# Designing a minibinder for a MoaD/ThiS family protein

How can one small protein complement a surface that mixes greasy side chains, charged groups and exposed backbone? Burying hydrocarbon is favorable, but each polar group stripped of water needs a new partner. That is the problem posed by this site on a MoaD/ThiS family protein from a Nitrososphaeria archaeon.

Target sequence: MQVLIGLLSRQDFLYGVAIIRGGLGGAYPLITVKTRYYAYLREVTGLREEEIALEEGSTVADLVEKLVKRYGEPLRRYILTEDMELRPNIAVAVNGVKVSEEPLRKTLREGDTVVILPPISGGT

Starting binder, 88 residues: MKIFKKEKIKKIIKKNPEELGIKKDKGFDVNVDITGNYILVTIIDVNDKLDIYLFIYKDGKLYLDFGPDNEKQKKYAYKLYELLLELL

In silico complex, binder last:
Amino acid sequence: MQVLIGLLSRQDFLYGVAIIRGGLGGAYPLITVKTRYYAYLREVTGLREEEIALEEGSTVADLVEKLVKRYGEPLRRYILTEDMELRPNIAVAVNGVKVSEEPLRKTLREGDTVVILPPISGGT
Amino acid sequence: MKIFKKEKIKKIIKKNPEELGIKKDKGFDVNVDITGNYILVTIIDVNDKLDIYLFIYKDGKLYLDFGPDNEKQKKYAYKLYELLLELL
Repeated sequence: MQVLIGLLSRQDFLYGVAIIRGGLGGAYPLITVKTRYYAYLREVTGLREEEIALEEGSTVADLVEKLVKRYGEPLRRYILTEDMELRPNIAVAVNGVKVSEEPLRKTLREGDTVVILPPISGGT
Repeated sequence: MKIFKKEKIKKIIKKNPEELGIKKDKGFDVNVDITGNYILVTIIDVNDKLDIYLFIYKDGKLYLDFGPDNEKQKKYAYKLYELLLELL
């Protein structure tokens, strides 16, 4: 059967297969996660929470990258160092549980709720 | 300011853990972040489970900020709200 070679390489690449044209209609490779904002991040985003569409298999790092693109330097400098590593005192929780090791590498799933908690400041 | 100090908030929570559904003994920490008008209270147990409460203090009034539906957390948020009012 003739699978139409969609030159939608964006979707083909994202799904990891060069053949998926019909999958756009029936199998959508995106998941939806929810991000909740507290304190300073509430000011930066103006939102209590936000639904973010990600590619299936995305990590917290992919989520943060999308948020940085959307909200810019105020969000980036709060969460990440200039080397794009998570700041030491920033905590990430998924579905109410803190991710203890390498939070940026945590894989996300459809319906996950992600919370990024502010750094612990010694002087305030 | 002012009326709310993080050490007082930590103290009143640690004095009343069962009112917030916290298993006392062994294993919870309280983090309090006061930034601008926000009072963020995070309680973490030994299993890294977080309970997160956000309040806004503005114009002499304390407001409770609700997240999505969690009837258990909502109950404890009201209890914490009452405890914070005692500090006023």

Every structure and binding outcome here is computed, and none is measured. All substitutions are in the binder, and each variant is built on and compared with the running best, initially the starting design.

## D48E and L50K

Problem: Do D48E and L50K weaken or strengthen the binder's grip?

Solution: They greatly weaken the predicted grip, and the start remains the running best. Binder D48 and L50, on the third strand, form backbone hydrogen bonds with target K98 and G96 respectively, and both rest against K98. The variant has no reliable bound structure. Replacing a greasy leucine with a positive charge beside the target's lysine could be costly, though the substitutions cannot be separated.

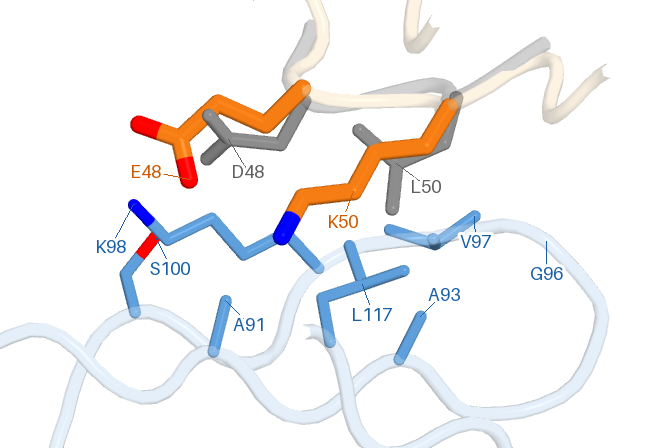
D48E and L50K, overlaid on the earlier pose near target G96, K98 and S100, with old side chains gray, new ones orange and target residues blue. Throughout, dashed lines are the polar contacts of just the one model drawn; the description keeps to bonds found in a majority of the models.

## N31P, I44T and F66L

Problem: What do N31P, I44T and F66L do to binding?

Solution: They weaken predicted binding and are discarded. Binder N31 lies against target I120, binder I44 against target K98, and the backbone of binder F66 hydrogen-bonds to target R48. The variant cannot be placed with confidence. Proline may disturb the first strand, and threonine offers less hydrocarbon than isoleucine.

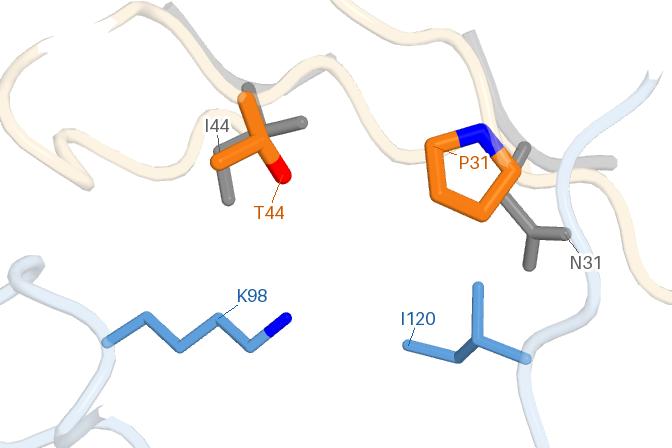
N31P and I44T with target I120 and K98.

## D33L, D48N and G67D

Problem: How do D33L, D48N and G67D affect affinity?

Solution: Predicted affinity increases greatly, making this the running best. In a binder loop, D67 forms a salt bridge with target R36 where glycine had no steady contact, and neighboring D69 pairs with target K34. Binder N48 keeps its hold on target K98 but loses the hydrogen bond to S100, while binder L33 only grazes target P118, which the aspartate rested on. Charge pairing plausibly helps, but no single substitution can claim the gain.

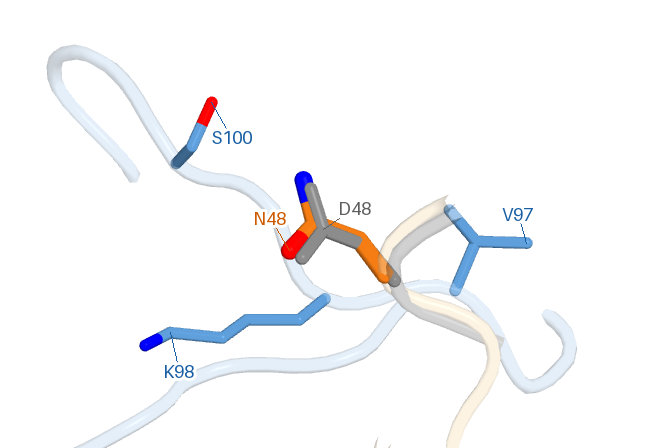
D48N beside target V97, K98 and S100.

## L40W and N48V

Problem: Is the L40W and N48V variant a gain or a loss?

Solution: Seemingly a large loss in predicted binding, so neither is kept. Binder L40, on the second strand, sits against target Y38, and binder N48 pairs with the backbone of target K98. No dependable pose emerges. Tryptophan may be too bulky here, or branched valine may suit position 48 poorly.

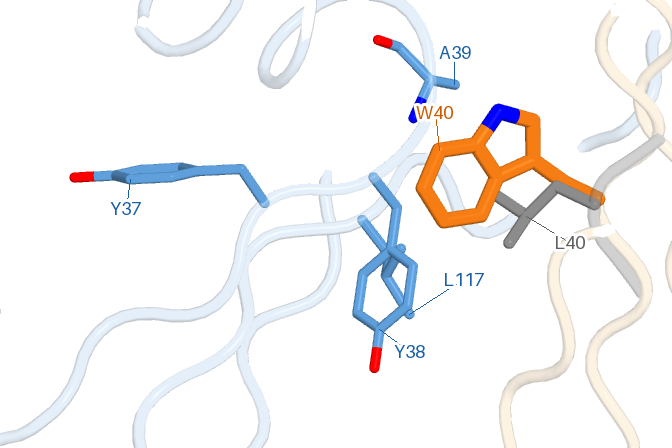
L40W overlaid on the earlier pose, near target Y38, A39 and L117.

## K14R and L54Q

Problem: Does the variant with K14R and L54Q gain or lose affinity?

Solution: It gains predicted affinity and becomes the running best. Binder Q54, on the third strand, keeps leucine's contact with target Y38 and adds a hydrogen bond to the backbone of target A39. Binder T42 now meets target L117, although the salt bridges of binder D67 and D69 disappear. Helical position 14 has no steady target contact either way, so glutamine is the likelier contributor, without being isolated.

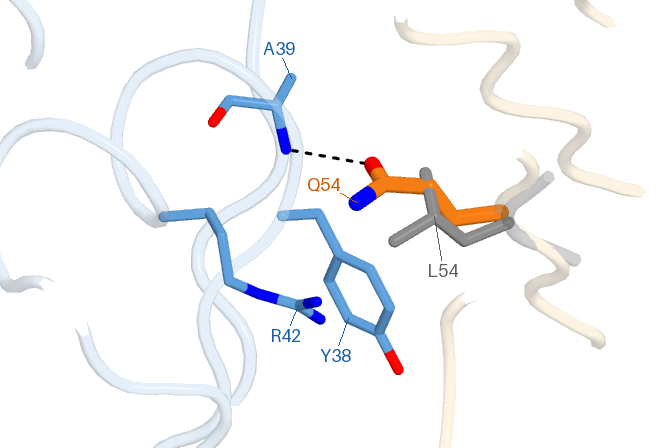
L54Q beside target Y38, A39 and R42.

## L50V, D51S, K74N and K75E

Problem: What follows for target engagement from L50V, D51S, K74N and K75E?

Solution: Predicted engagement hardly changes, and the running best stands. Binder V50 preserves the contacts with target G96 and K98 and adds target A93; the other substituted residues make no lasting contact. The loop's salt bridges return, but binder I44 leaves target K98 and binder D69 nears the like-charged target E49. These changes may offset one another.

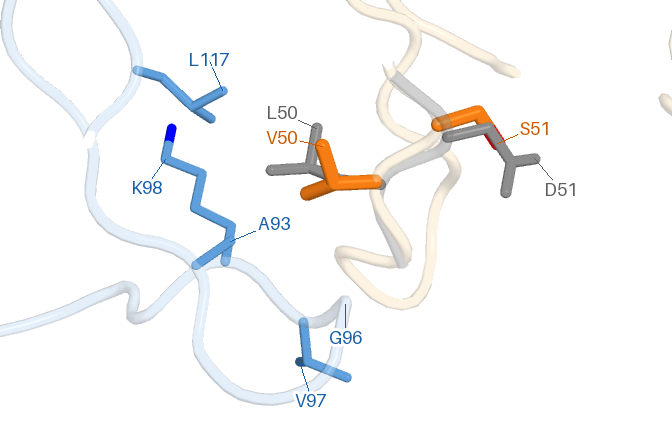
L50V and D51S near target A93, G96, K98 and L117.

## I22L, N48P, Q54E and D67P

Problem: Do I22L, N48P, Q54E and D67P tighten or loosen the grip?

Solution: They loosen the predicted grip greatly and are dropped. Proline lacks a backbone NH, which may explain why binder position 48 loses its pairing with target K98. The pose shifts, and binder N31 leaves target I120. Binder E54 gains a salt bridge with target R42, apparently too little to compensate, while L22 and P67 make no steady target contact.

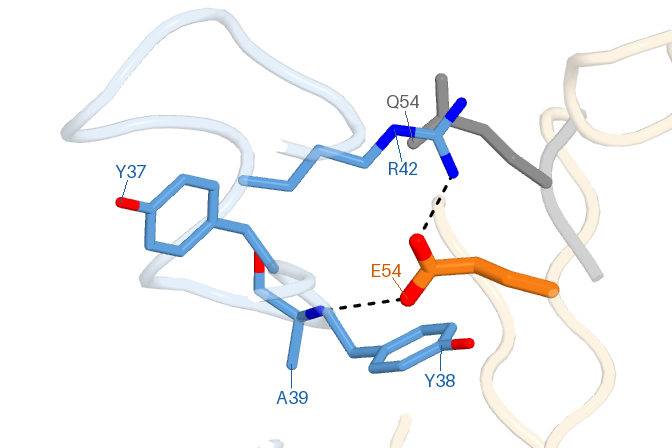
Q54E near target Y38, A39 and R42, with the old binder overlaid on the new pose.

## I52M, Q54M and F66Q

Problem: What happens to binding with I52M, Q54M and F66Q?

Solution: Predicted binding holds steady, and the running best is unchanged. Binder M52 covers target Y38, V115 and L117 as isoleucine does. Binder M54 still meets target Y38 but cannot make glutamine's hydrogen bond, while the backbone of binder Q66 bonds to target R48, which F66 only brushes. The hydrogen bond at position 54 therefore seems dispensable in this combination.

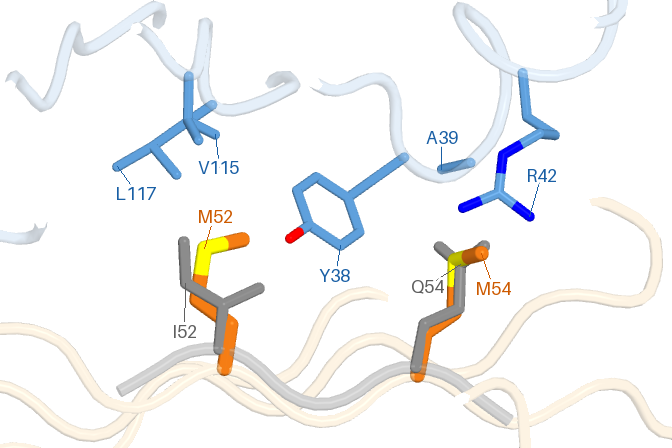
I52M and Q54M with target Y38, A39, V115 and L117.

## K49E and L50A

Problem: What effect do K49E and L50A have on affinity?

Solution: Predicted affinity decreases sharply, and both are discarded. Binder position 49 only skims target G96 and V97, before and after. Binder A50 retains the backbone bond to target G96 but no longer reaches K98, and the pose moves. A methyl group is probably too small here, although the charge reversal may also matter.

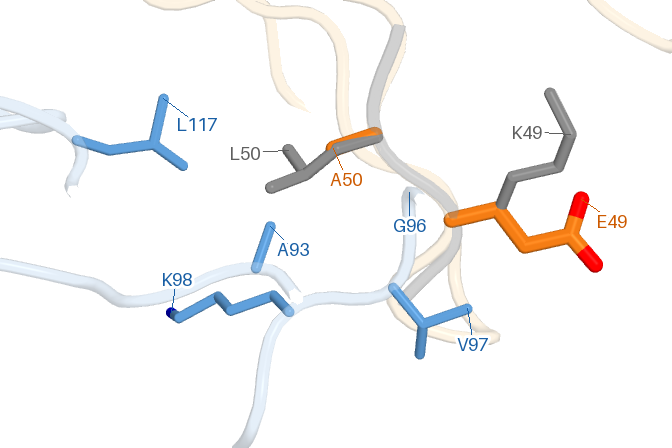
K49E and L50A near target A93, G96, V97 and K98.

## D29K, L50F and D67G

Problem: Do D29K, L50F and D67G amount to a gain or a loss?

Solution: Seemingly a heavy loss in predicted binding, so none is retained. Binder D29 has no steady target contact, and D67 sits near the like-charged target E49. The variant yields no trustworthy complex, but a rigid ring at binder position 50 could crowd the backbone pairing with target G96.

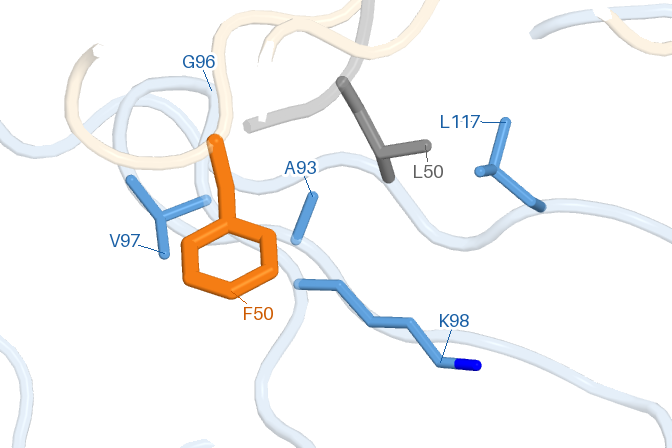
L50F overlaid on the earlier pose, near target A93, G96, K98 and L117.

## N31H, T35E, L50V and F66M

Problem: Does the variant with N31H, T35E, L50V and F66M gain or lose affinity?

Solution: It gains predicted affinity, and all four enter the running best. Binder T35, on the first strand, merely grazes target A39, whereas the longer E35 lies against target Y40 and Y78, hydrogen-bonding to the former's backbone and to the latter. Binder V50 adds contacts with target A93 and L117, H31 stays on target I120, and M66 remains peripheral. Since L50V also appeared in a neutral variant, E35 is an attractive but unproven explanation.

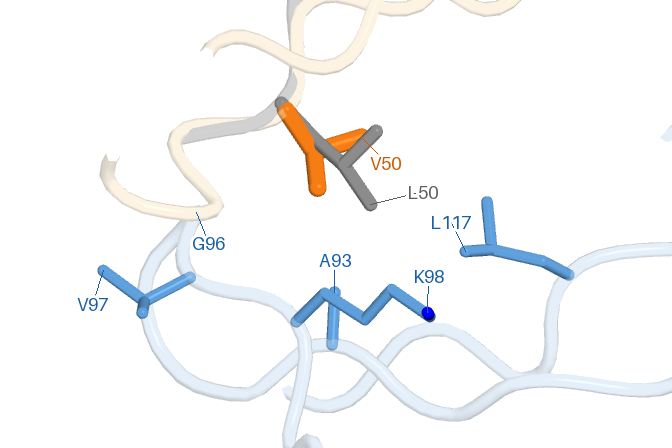
L50V among target A93, G96, K98 and L117.

## K6G, L33Y, Q54K and D69L

Problem: How is engagement likely to respond to K6G, L33Y, Q54K and D69L?

Solution: Predicted engagement is much weaker, and the running best stays. Binder K54 gives up glutamine's contacts and brings a positive charge near target R42, while L69 forfeits the salt bridge with target R36. Binder Y33 settles against target A39 and P118, but nearby E35 loses its hydrogen bonds, perhaps through crowding. Position 6 stays marginal to the interface.

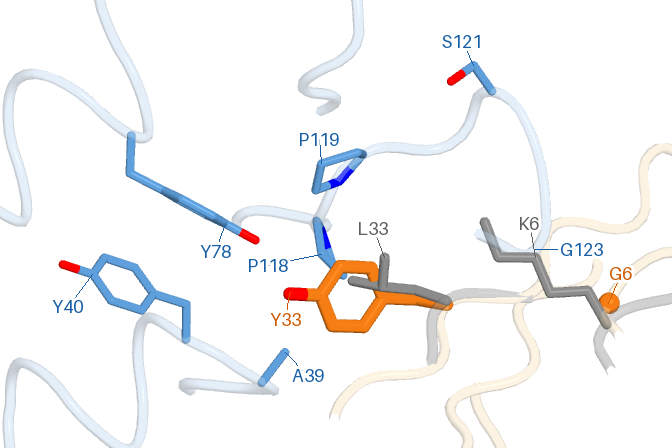
L33Y and K6G with target A39, Y40, P118 and S121.

## N47K, L64A and K75E

Problem: Do N47K, L64A and K75E strengthen or weaken the grip?

Solution: They weaken the predicted grip greatly and are set aside. Binder N47, in a loop, only brushes target V97, and neither L64 nor K75 has a steady target contact. The variant lacks a credible pose, which those contacts do not explain. Trimming L64 might destabilize the binder's own fold.

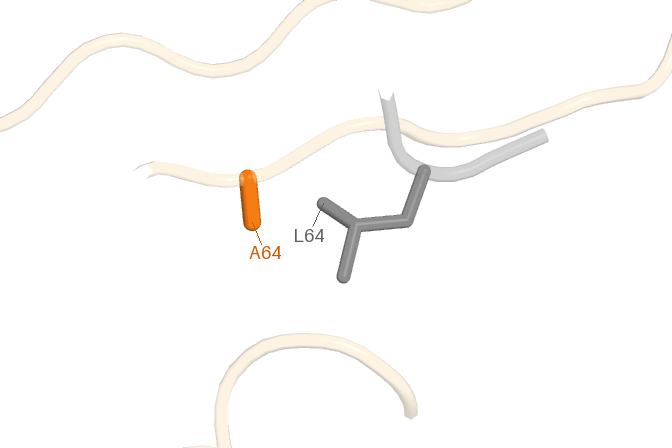
L64A overlaid on the earlier pose, with no target residue close enough to draw.

## D29S, N37K and E71P

Problem: What do D29S, N37K and E71P do to binding?

Solution: Nothing notable in the prediction, so the running best stands. None of the original residues steadily touches the target. Binder S29 now skims target T124, binder K37 skims target E43, and P71 stays clear, consistent with positions outside the main interface.

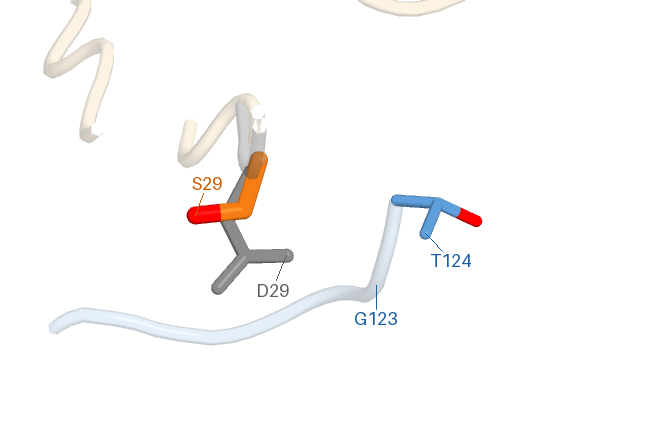
D29S beside target G123 and T124.

## V50A, Q54E, K75E and Y78E

Problem: How does affinity change with V50A, Q54E, K75E and Y78E?

Solution: Predicted affinity falls steeply, and none is kept. Binder A50 keeps its backbone bond but loses valine's contacts with target A93, K98 and L117. Binder E54 again pairs with target R42 without rescuing the variant. Alanine at 50 has now accompanied two large losses, though binder E75 and E78, away from the target, could affect their own helix.

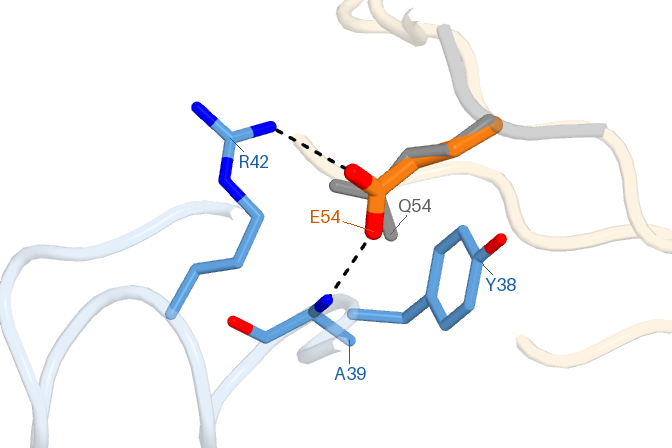
Q54E beside target Y38, A39 and R42.

## K5T and N47K

Problem: Is the K5T and N47K variant a gain or a loss?

Solution: Seemingly a large loss in predicted binding, and both are dropped. Binder K5 has no steady target contact, and N47 only a glancing one with target V97. No convincing complex forms, and the contacts do not say why. Suspicion falls on N47K, shared with an earlier large loss; asparagine may support the loop's shape.

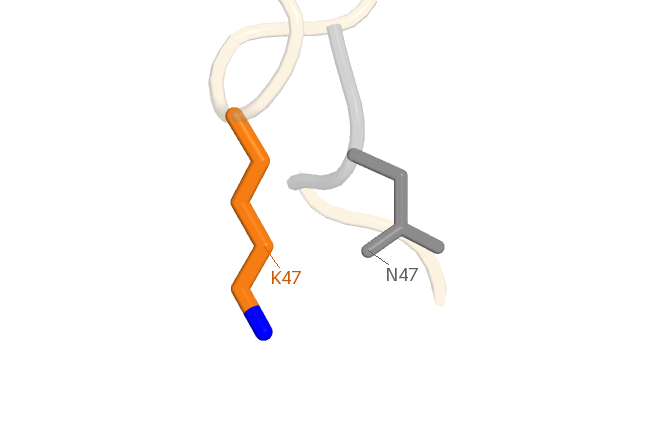
N47K overlaid on the earlier pose, with no target residue near enough to show.

## E35M, K49S, Q54W and M66T

Problem: Does the variant with E35M, K49S, Q54W and M66T gain or lose affinity?

Solution: It loses much predicted affinity and is discarded. Binder M35 abandons target Y40 and Y78 for A39 and E43, and binder Y38 loses its contacts with that latter pair. Binder W54 lies on target Y38 and A39 without glutamine's hydrogen bond; positions 49 and 66 make little contact either way. Greasy bulk apparently substitutes poorly for these polar interactions.

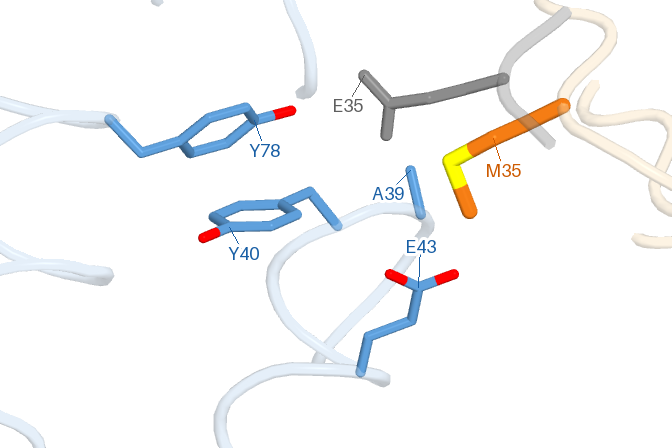
E35M near target A39, Y40, E43 and Y78.

## What this target wants

The overall best design carries K14R, N31H, D33L, T35E, D48N, L50V, L54Q, F66M and G67D. Its modelled interface is confident, and its predicted binding far exceeds the start's.

Final sequence: MKIFKKEKIKKIIRKNPEELGIKKDKGFDVHVLIEGNYILVTIIDVNNKVDIYQFIYKDGKLYLDMDPDNEKQKKYAYKLYELLLELL

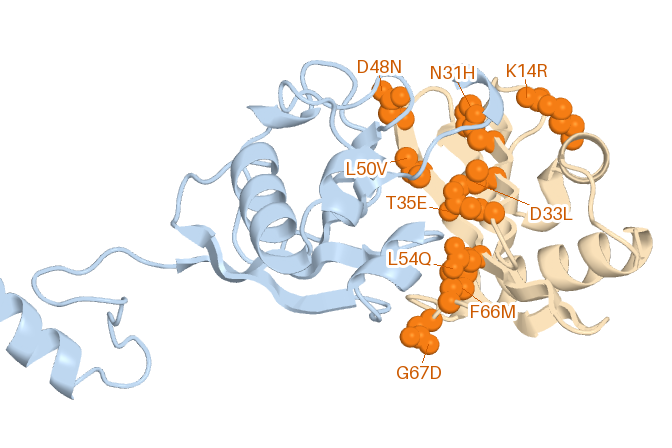
The final complex, with the target pale blue, the binder pale orange and side chains that differ from the start as orange spheres.

The predictions favor a binder strand that pairs with the backbone of target K98 and G96, with asparagine at 48 and valine or leucine at 50. Medium-sized hydrophobic residues, L40 and isoleucine or methionine at 52, cover target Y38, P118, V115 and L117. Binder H31, Y38 and I44 extend the interface to target I120, E43 and K98 respectively.

Around this core, they favor glutamate at 35 for target Y40 and Y78, glutamine at 54 (methionine seems tolerable), and an acidic loop, D65, D67 and D69, facing target R42, R48 and R36.

Because substitutions came in groups, the warnings are inferences. The predictions argue against alanine, lysine or phenylalanine at binder position 50, proline at 31 or 48, tryptophan at 40, and lysine at 47 or 54. They also suggest that an added salt bridge is a poor trade for lost backbone pairing or packing along the third strand.